Side-chain replacements in a nanobody against UPF0260 protein CML85_06595

The target is the UPF0260 protein CML85_06595 from Hyphomicrobiales, or possibly one domain of it, with this sequence: MIEKENFWKSKTLKQMTNDEWESLCDGCGKCCLHKLEDIDTGEISVSNVSCMYLDLKTCGCMDYKHRHKNVKDCIKLTPETIDKINWLPNTCSYKLVLNNDDLPDWHHLVSGDKNTIHERGMSVKNFSINEKDIRDVNEYILDWFNNNGSLF

Its site combines a short strand, a helical surface and nearby loops. The starting binder is this nanobody: EVQLVESGGGLVQPGGSLRLSCAASGSTDGVIIKAWYRQAPGKGRELVAGIAKNGDLKYADSVKGRFTISRDNAKNTLYLQMNSLRPEDTAVYYCAFYDRDRPRGLTRLYWGQGTLVTVSS

Numbering runs sequentially along each chain rather than by an antibody scheme. The binder's CDR3 loop pairs with the target strand from Lys35 to Asp38, while CDR1, CDR2 and part of the framework face the helical surface from Asn138 to Asn146. All structures and binding effects here come from evaluating computer-built interfaces, not from measurement. Each candidate is made from, and compared with, the best design so far, called the incumbent.

The first candidate changes binder Arg108 to Asn and Tyr110 to Val. Arg108 forms a salt bridge with target Glu37, and both residues rest against target Ile39. Computed binding goes down sharply, and the starting design stays. The candidate cannot be placed reliably on the target, so its contacts are unknown. Losing the charge pair and the cover over Ile39 is a plausible cause, though neither replacement is tested alone.

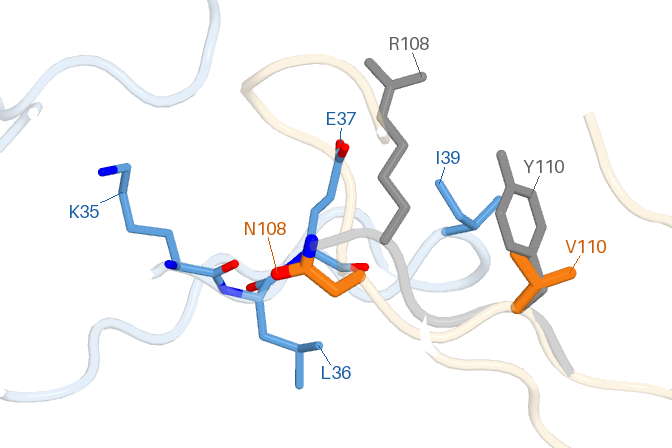
Arg108 to Asn and Tyr110 to Val are overlaid on the earlier pose, with old side chains gray, new ones orange, and target residues, including Glu37 and Ile39, blue. Throughout, dashed lines are the polar contacts of just the one model drawn; only those that persist from model to model count as bonds in the text.

Next come binder Gly105 to Asn and Thr107 to Ile. Gly105 only grazes target Lys35, while Thr107 touches Leu36 and pairs its backbone with Lys35 and Glu37. This candidate is predicted to bind more tightly and becomes the incumbent. Asn105 hydrogen-bonds to the target backbone at Cys31 and Leu33, lies against His34 and adds a main-chain bond to Lys35. Ile107 keeps the threonine's contacts and also reaches target Ile141. Binder Arg102 and Arg104 gain salt bridges to target Asp73 and Glu131, respectively. Extended hydrogen bonding and fuller nonpolar packing may both contribute.

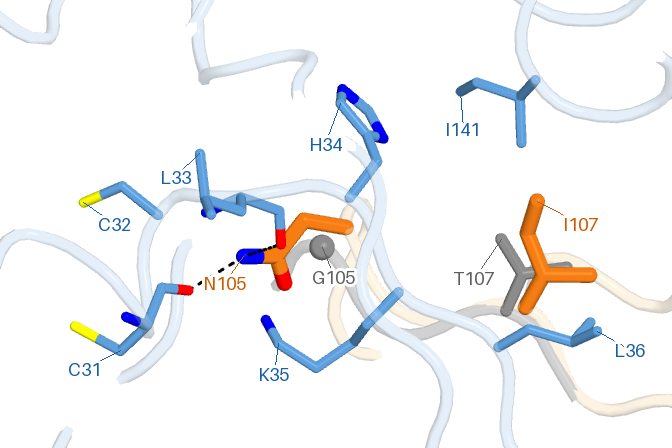
Gly105 to Asn and Thr107 to Ile are shown with target Cys31 through Leu36 and Ile141.

Binder Asn105 to Trp then replaces the amide that bonds to the target backbone at Cys31 and Leu33. Predicted binding is about the same, so Asn105 stays. Tryptophan keeps the bonds to target Cys31 and Lys35 and spreads across Leu33, His34, Cys51, Cys74 and Ile75. That added surface may offset the loss of the Leu33 hydrogen bond and of binder Arg102's salt bridge.

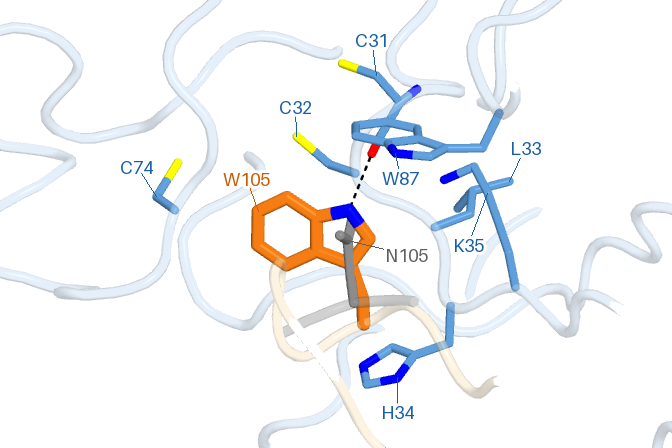
Asn105 to Trp is shown among target Cys31, Leu33, His34 and Cys74.

Another candidate changes binder Asp101 to Gly and Leu106 to Met. Asp101 has no lasting target partner, and Leu106 sits against target Lys35 and Trp87. Computed binding hardly moves, and neither replacement is kept. Gly101 also stays clear of the target, while methionine meets the same partners as leucine, which suggests that a similar nonpolar chain serves equally well.

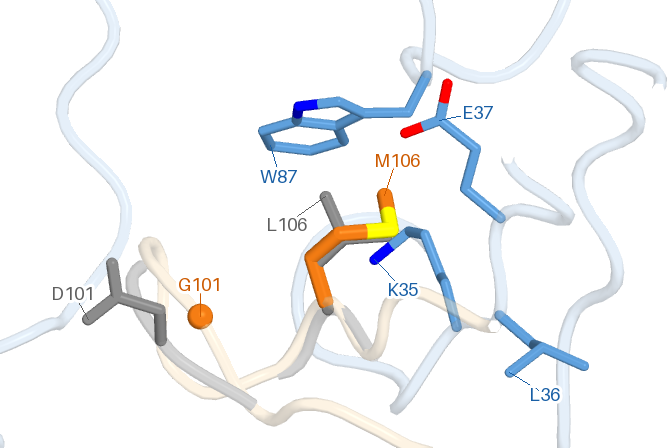
Leu106 to Met and Asp101 to Gly appear with target Lys35 and Trp87.

Binder Asn105 to Pro is paired with Leu109 to Ser. Asn105 supplies hydrogen bonds to target Cys31 and Leu33, and Leu109 contacts target Leu36 while pairing its backbone with Glu37 and Ile39. The pair is predicted to diminish binding and is dropped. Main-chain pairing survives at both positions, and proline touches target Leu33 and Trp87, but the Cys31 and Leu33 bonds and the Leu36 contact disappear. Side chains therefore seem to add something that strand pairing alone does not.

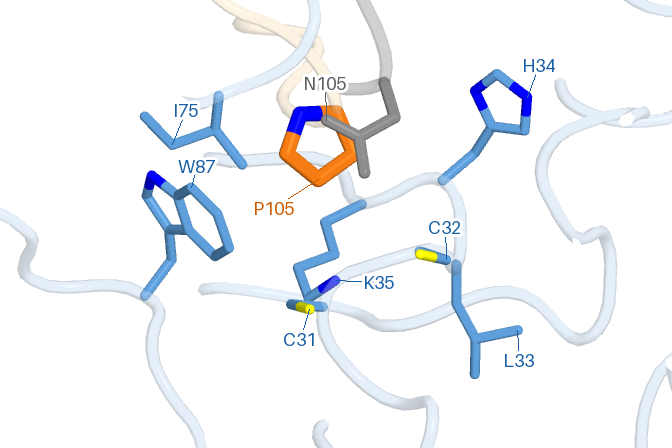
Asn105 to Pro is drawn beside target Cys31, Leu33, Lys35 and Trp87.

The next replacements are binder Arg100 to Leu and Pro103 to Gly. Arg100 hydrogen-bonds to target His34 and Asn138, and Pro103 nestles against Ile75 and Trp87. This candidate is predicted to bind more weakly, leaving the incumbent in place. Leu100 finds no stable partner, Gly103 trades the proline's packing for a backbone bond to target Ile75, and binder Arg102 lets go of target Asp73. A more flexible loop may be part of the cost.

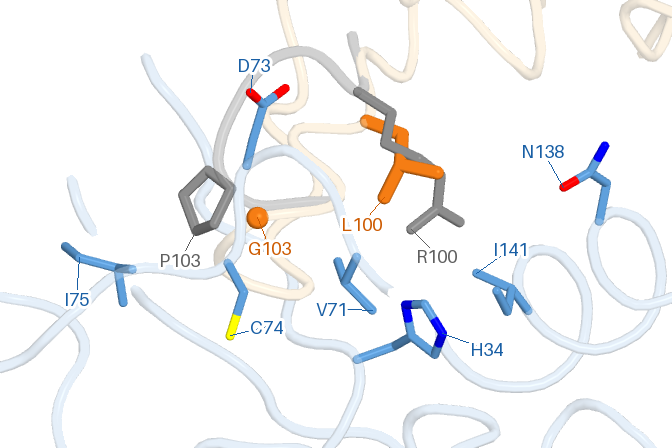
Arg100 to Leu and Pro103 to Gly are shown with target His34, Asp73, Ile75 and Asn138.

Binder Tyr98 to Glu and Leu109 to Ile alter two residues that touch target Leu36, with Tyr98 also meeting Leu142. Computed binding falls steeply, and both are discarded. Ile109 retains the leucine's contacts and adds target Asp38 and Phe145, but Glu98 only brushes Ile141 and Leu142. The likelier problem is a carboxylate replacing an aromatic ring beside nonpolar residues, although the two effects are not separated.

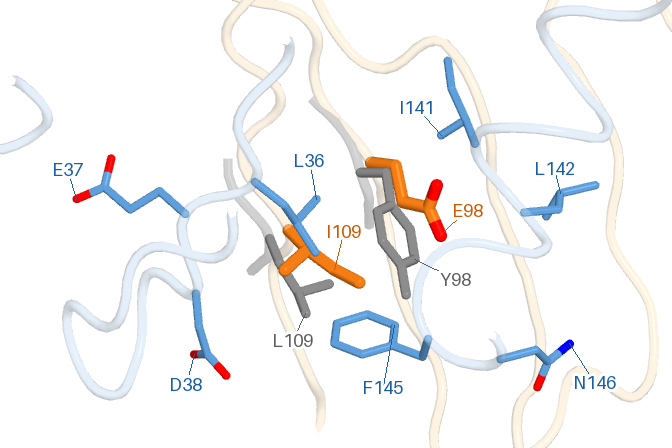
Tyr98 to Glu and Leu109 to Ile appear with target Leu36, Asp38, Leu142 and Phe145.

Binder Arg100 to Tyr and Asn105 to Arg exchange the side chains that bond to target His34 and Asn138 and to the Cys31 and Leu33 backbone. The candidate is predicted to bind much more weakly and is set aside. Tyr100 still bonds to target His34 but not to Asn138. Arg105 lies against target His34 and Cys51 without the asparagine's bonds to Cys31 and Leu33. Binder Arg102 and Pro103 also lose contacts, suggesting that the pair disturbs the seating of the loop.

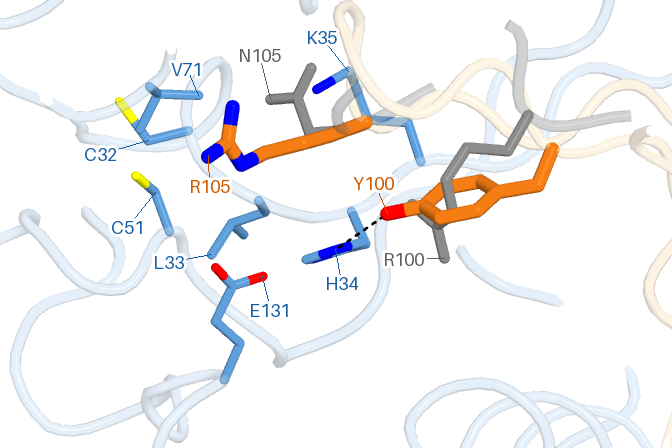
Arg100 to Tyr and Asn105 to Arg are drawn with target Leu33, His34, Lys35 and Cys51.

Binder Arg100 to Tyr is next combined with Lys58 to His in CDR2. Lys58 forms a salt bridge with target Asp143, and Arg100 reaches His34 and Asn138. Computed binding goes down, so the incumbent stands. His58 makes no persistent contact, Tyr100 again engages target His34, and the binder shifts on the site. A shorter, mostly neutral histidine is probably a poor partner for this acidic patch, but the tyrosine may share the blame.

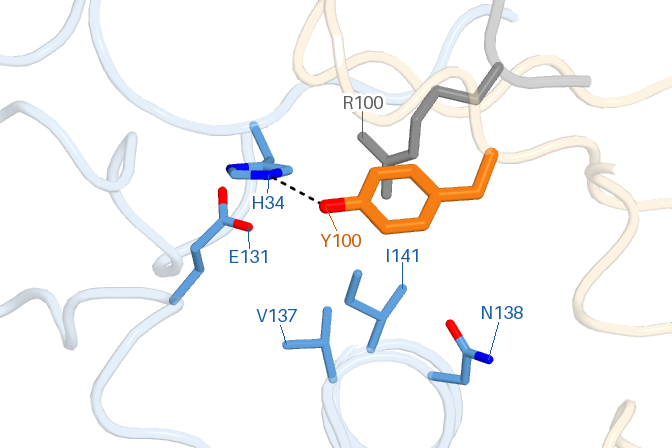
Arg100 to Tyr is shown near target His34, Glu131 and Asn138.

Binder Arg102 to Ser and Leu106 to Phe change a salt-bridge partner of target Asp73 and the residue lying on Lys35 and Trp87. Predicted binding is essentially level, and neither is adopted. Ser102 loses hold of the target, while Phe106 keeps the leucine's partners and adds target Ile44 and Asp73, including a backbone hydrogen bond to the latter. Gain and loss may cancel, or both may be small.

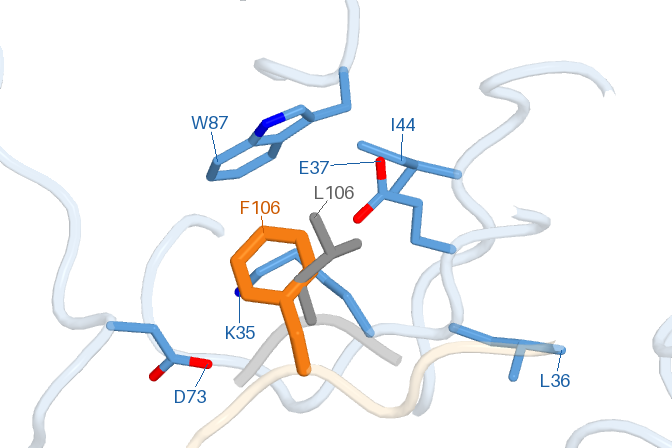
Leu106 to Phe appears among target Lys35, Ile44, Asp73 and Trp87.

A further candidate changes binder Arg100 to Gln and Tyr110 to Trp. The arginine bonds to target His34 and Asn138, and the tyrosine covers Ile39. There is little change in computed binding, and the incumbent remains. Trp110 covers target Ile39 too, whereas Gln100 has no regular partner. The arginine's hydrogen bonds thus appear dispensable, unless the larger ring compensates for them.

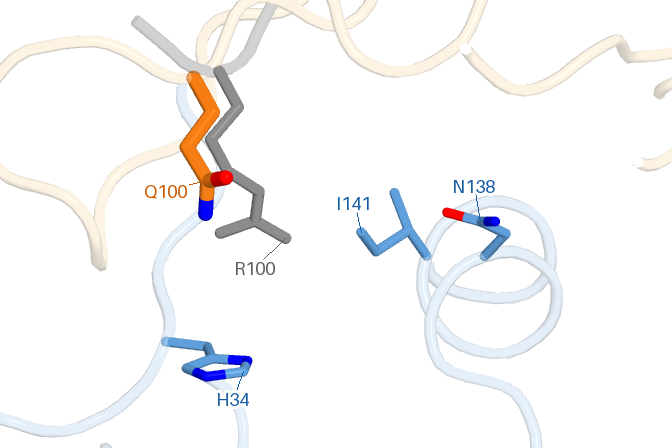
Arg100 to Gln is drawn with target His34, Asn138 and Ile141.

Binder Arg100 to Leu is then joined by Leu106 to Ser. The old residues contact target His34 and Asn138, and Lys35 and Trp87, respectively. The combination is predicted to diminish binding greatly and is not kept. Leu100 only skims target Asn138, Ser106 touches Lys35 but not Trp87, and the binder shifts, with its Pro103 also leaving Trp87. Since candidates with Met or Phe at 106 hold level, lost nonpolar bulk there is a likely contributor.

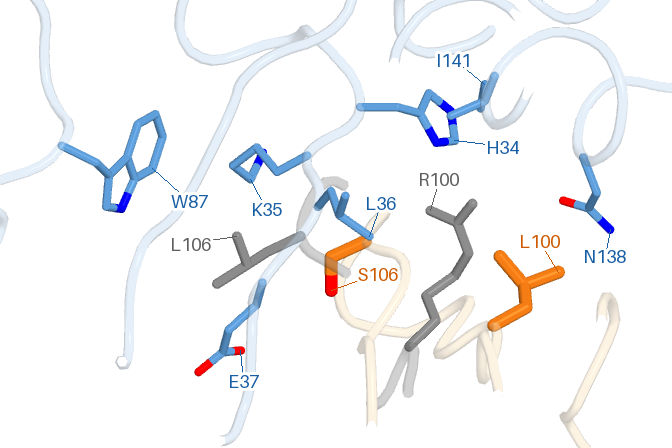
Arg100 to Leu and Leu106 to Ser are shown with target His34, Lys35, Trp87 and Asn138.

Binder Tyr98 to Thr, made alone, replaces the ring that lies against target Leu36 and Leu142. The candidate is predicted to bind more weakly, so Tyr98 stays. Threonine makes no sustained target contact, and binder Pro103 and Arg104 lose interactions farther along the loop. The short side chain apparently cannot span the two leucines, so losing the ring is costly even without an added charge.

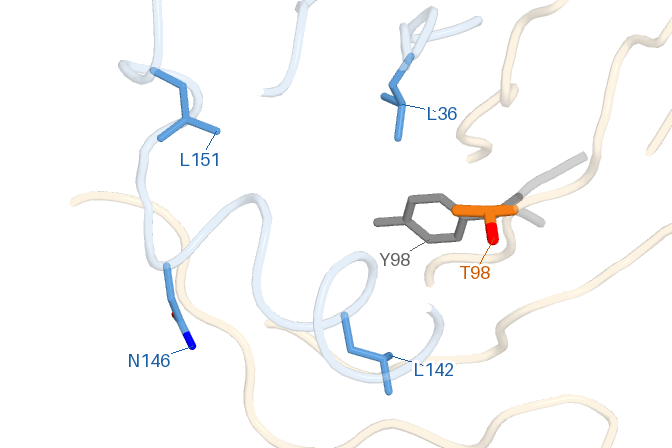
Tyr98 to Thr appears beside target Leu36, Leu142 and Asn146.

Binder Ala52 to Leu enlarges a CDR2 residue that has no consistent contact with the target. It is predicted to boost binding, and this candidate becomes the incumbent. Leu52 rests against target Glu139, while target Asn146 gains contact with binder Leu47 and a hydrogen bond from binder Tyr98. The longer side chain probably fills spare room and helps settle the binder against the helix.

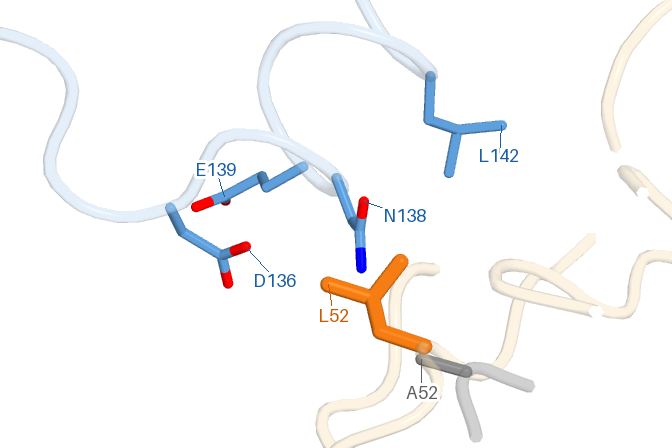
Ala52 to Leu is shown with target Asp136, Asn138, Glu139 and Leu142.

Binder Arg100 to Thr replaces a side chain that, in this incumbent, hydrogen-bonds to target His34. Computed binding is about unchanged, and Arg100 is retained. Thr100 does not engage the target, and binder Lys58 loses its bridge to target Asp143, while binder Asn105 gains contact with target Leu33. Neither lost interaction seems essential in this setting.

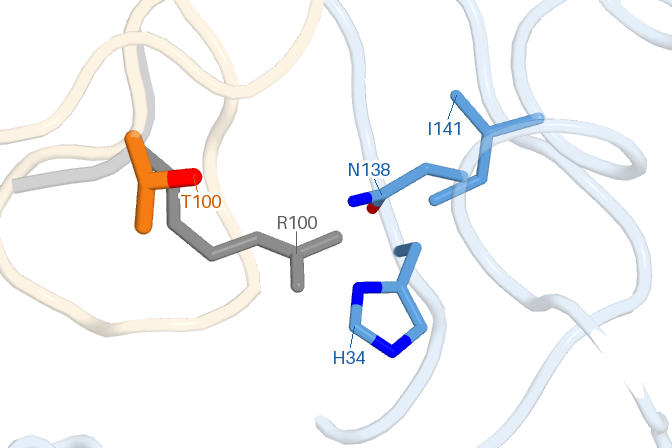
Arg100 to Thr is drawn near target His34, Asn138 and Ile141.

The best design overall carries Ala52 to Leu, Gly105 to Asn and Thr107 to Ile. It is predicted to bind much more tightly than the starting nanobody, with a confidently modelled interface. Its sequence is: EVQLVESGGGLVQPGGSLRLSCAASGSTDGVIIKAWYRQAPGKGRELVAGILKNGDLKYADSVKGRFTISRDNAKNTLYLQMNSLRPEDTAVYYCAFYDRDRPRNLIRLYWGQGTLVTVSS

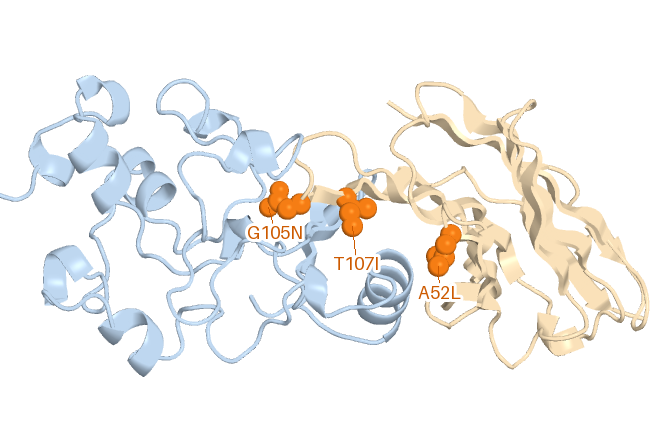
The whole final complex shows the target in pale blue and the binder in pale orange, with binder Leu52, Asn105 and Ile107 as orange spheres.

The predictions favor a binder whose CDR3 backbone, at positions 105, 107 and 109, pairs with target Lys35, Glu37 and Ile39. Around that pairing they favor bulky, largely nonpolar side chains: binder Tyr98, Ile107 and Leu109 over target Leu36, Ile141 and Leu142, and Leu, Met or Phe at 106 against target Trp87. Binder position 105 suits Asn or Trp, both of which bond to the target backbone at Cys31, and Leu52 adds contact with the helix. Binder Pro103, Arg108, Lys58 and an aromatic residue at 110 appear worth keeping, though that evidence comes from paired replacements.

The predictions disfavor a small or acidic residue at binder position 98 and, again within pairs, Ser at 106 or 109 and Pro or Arg at 105. Binder position 100 accepts polar Gln or Thr, whereas every candidate with Leu or Tyr there, always alongside another replacement, is predicted to bind more weakly.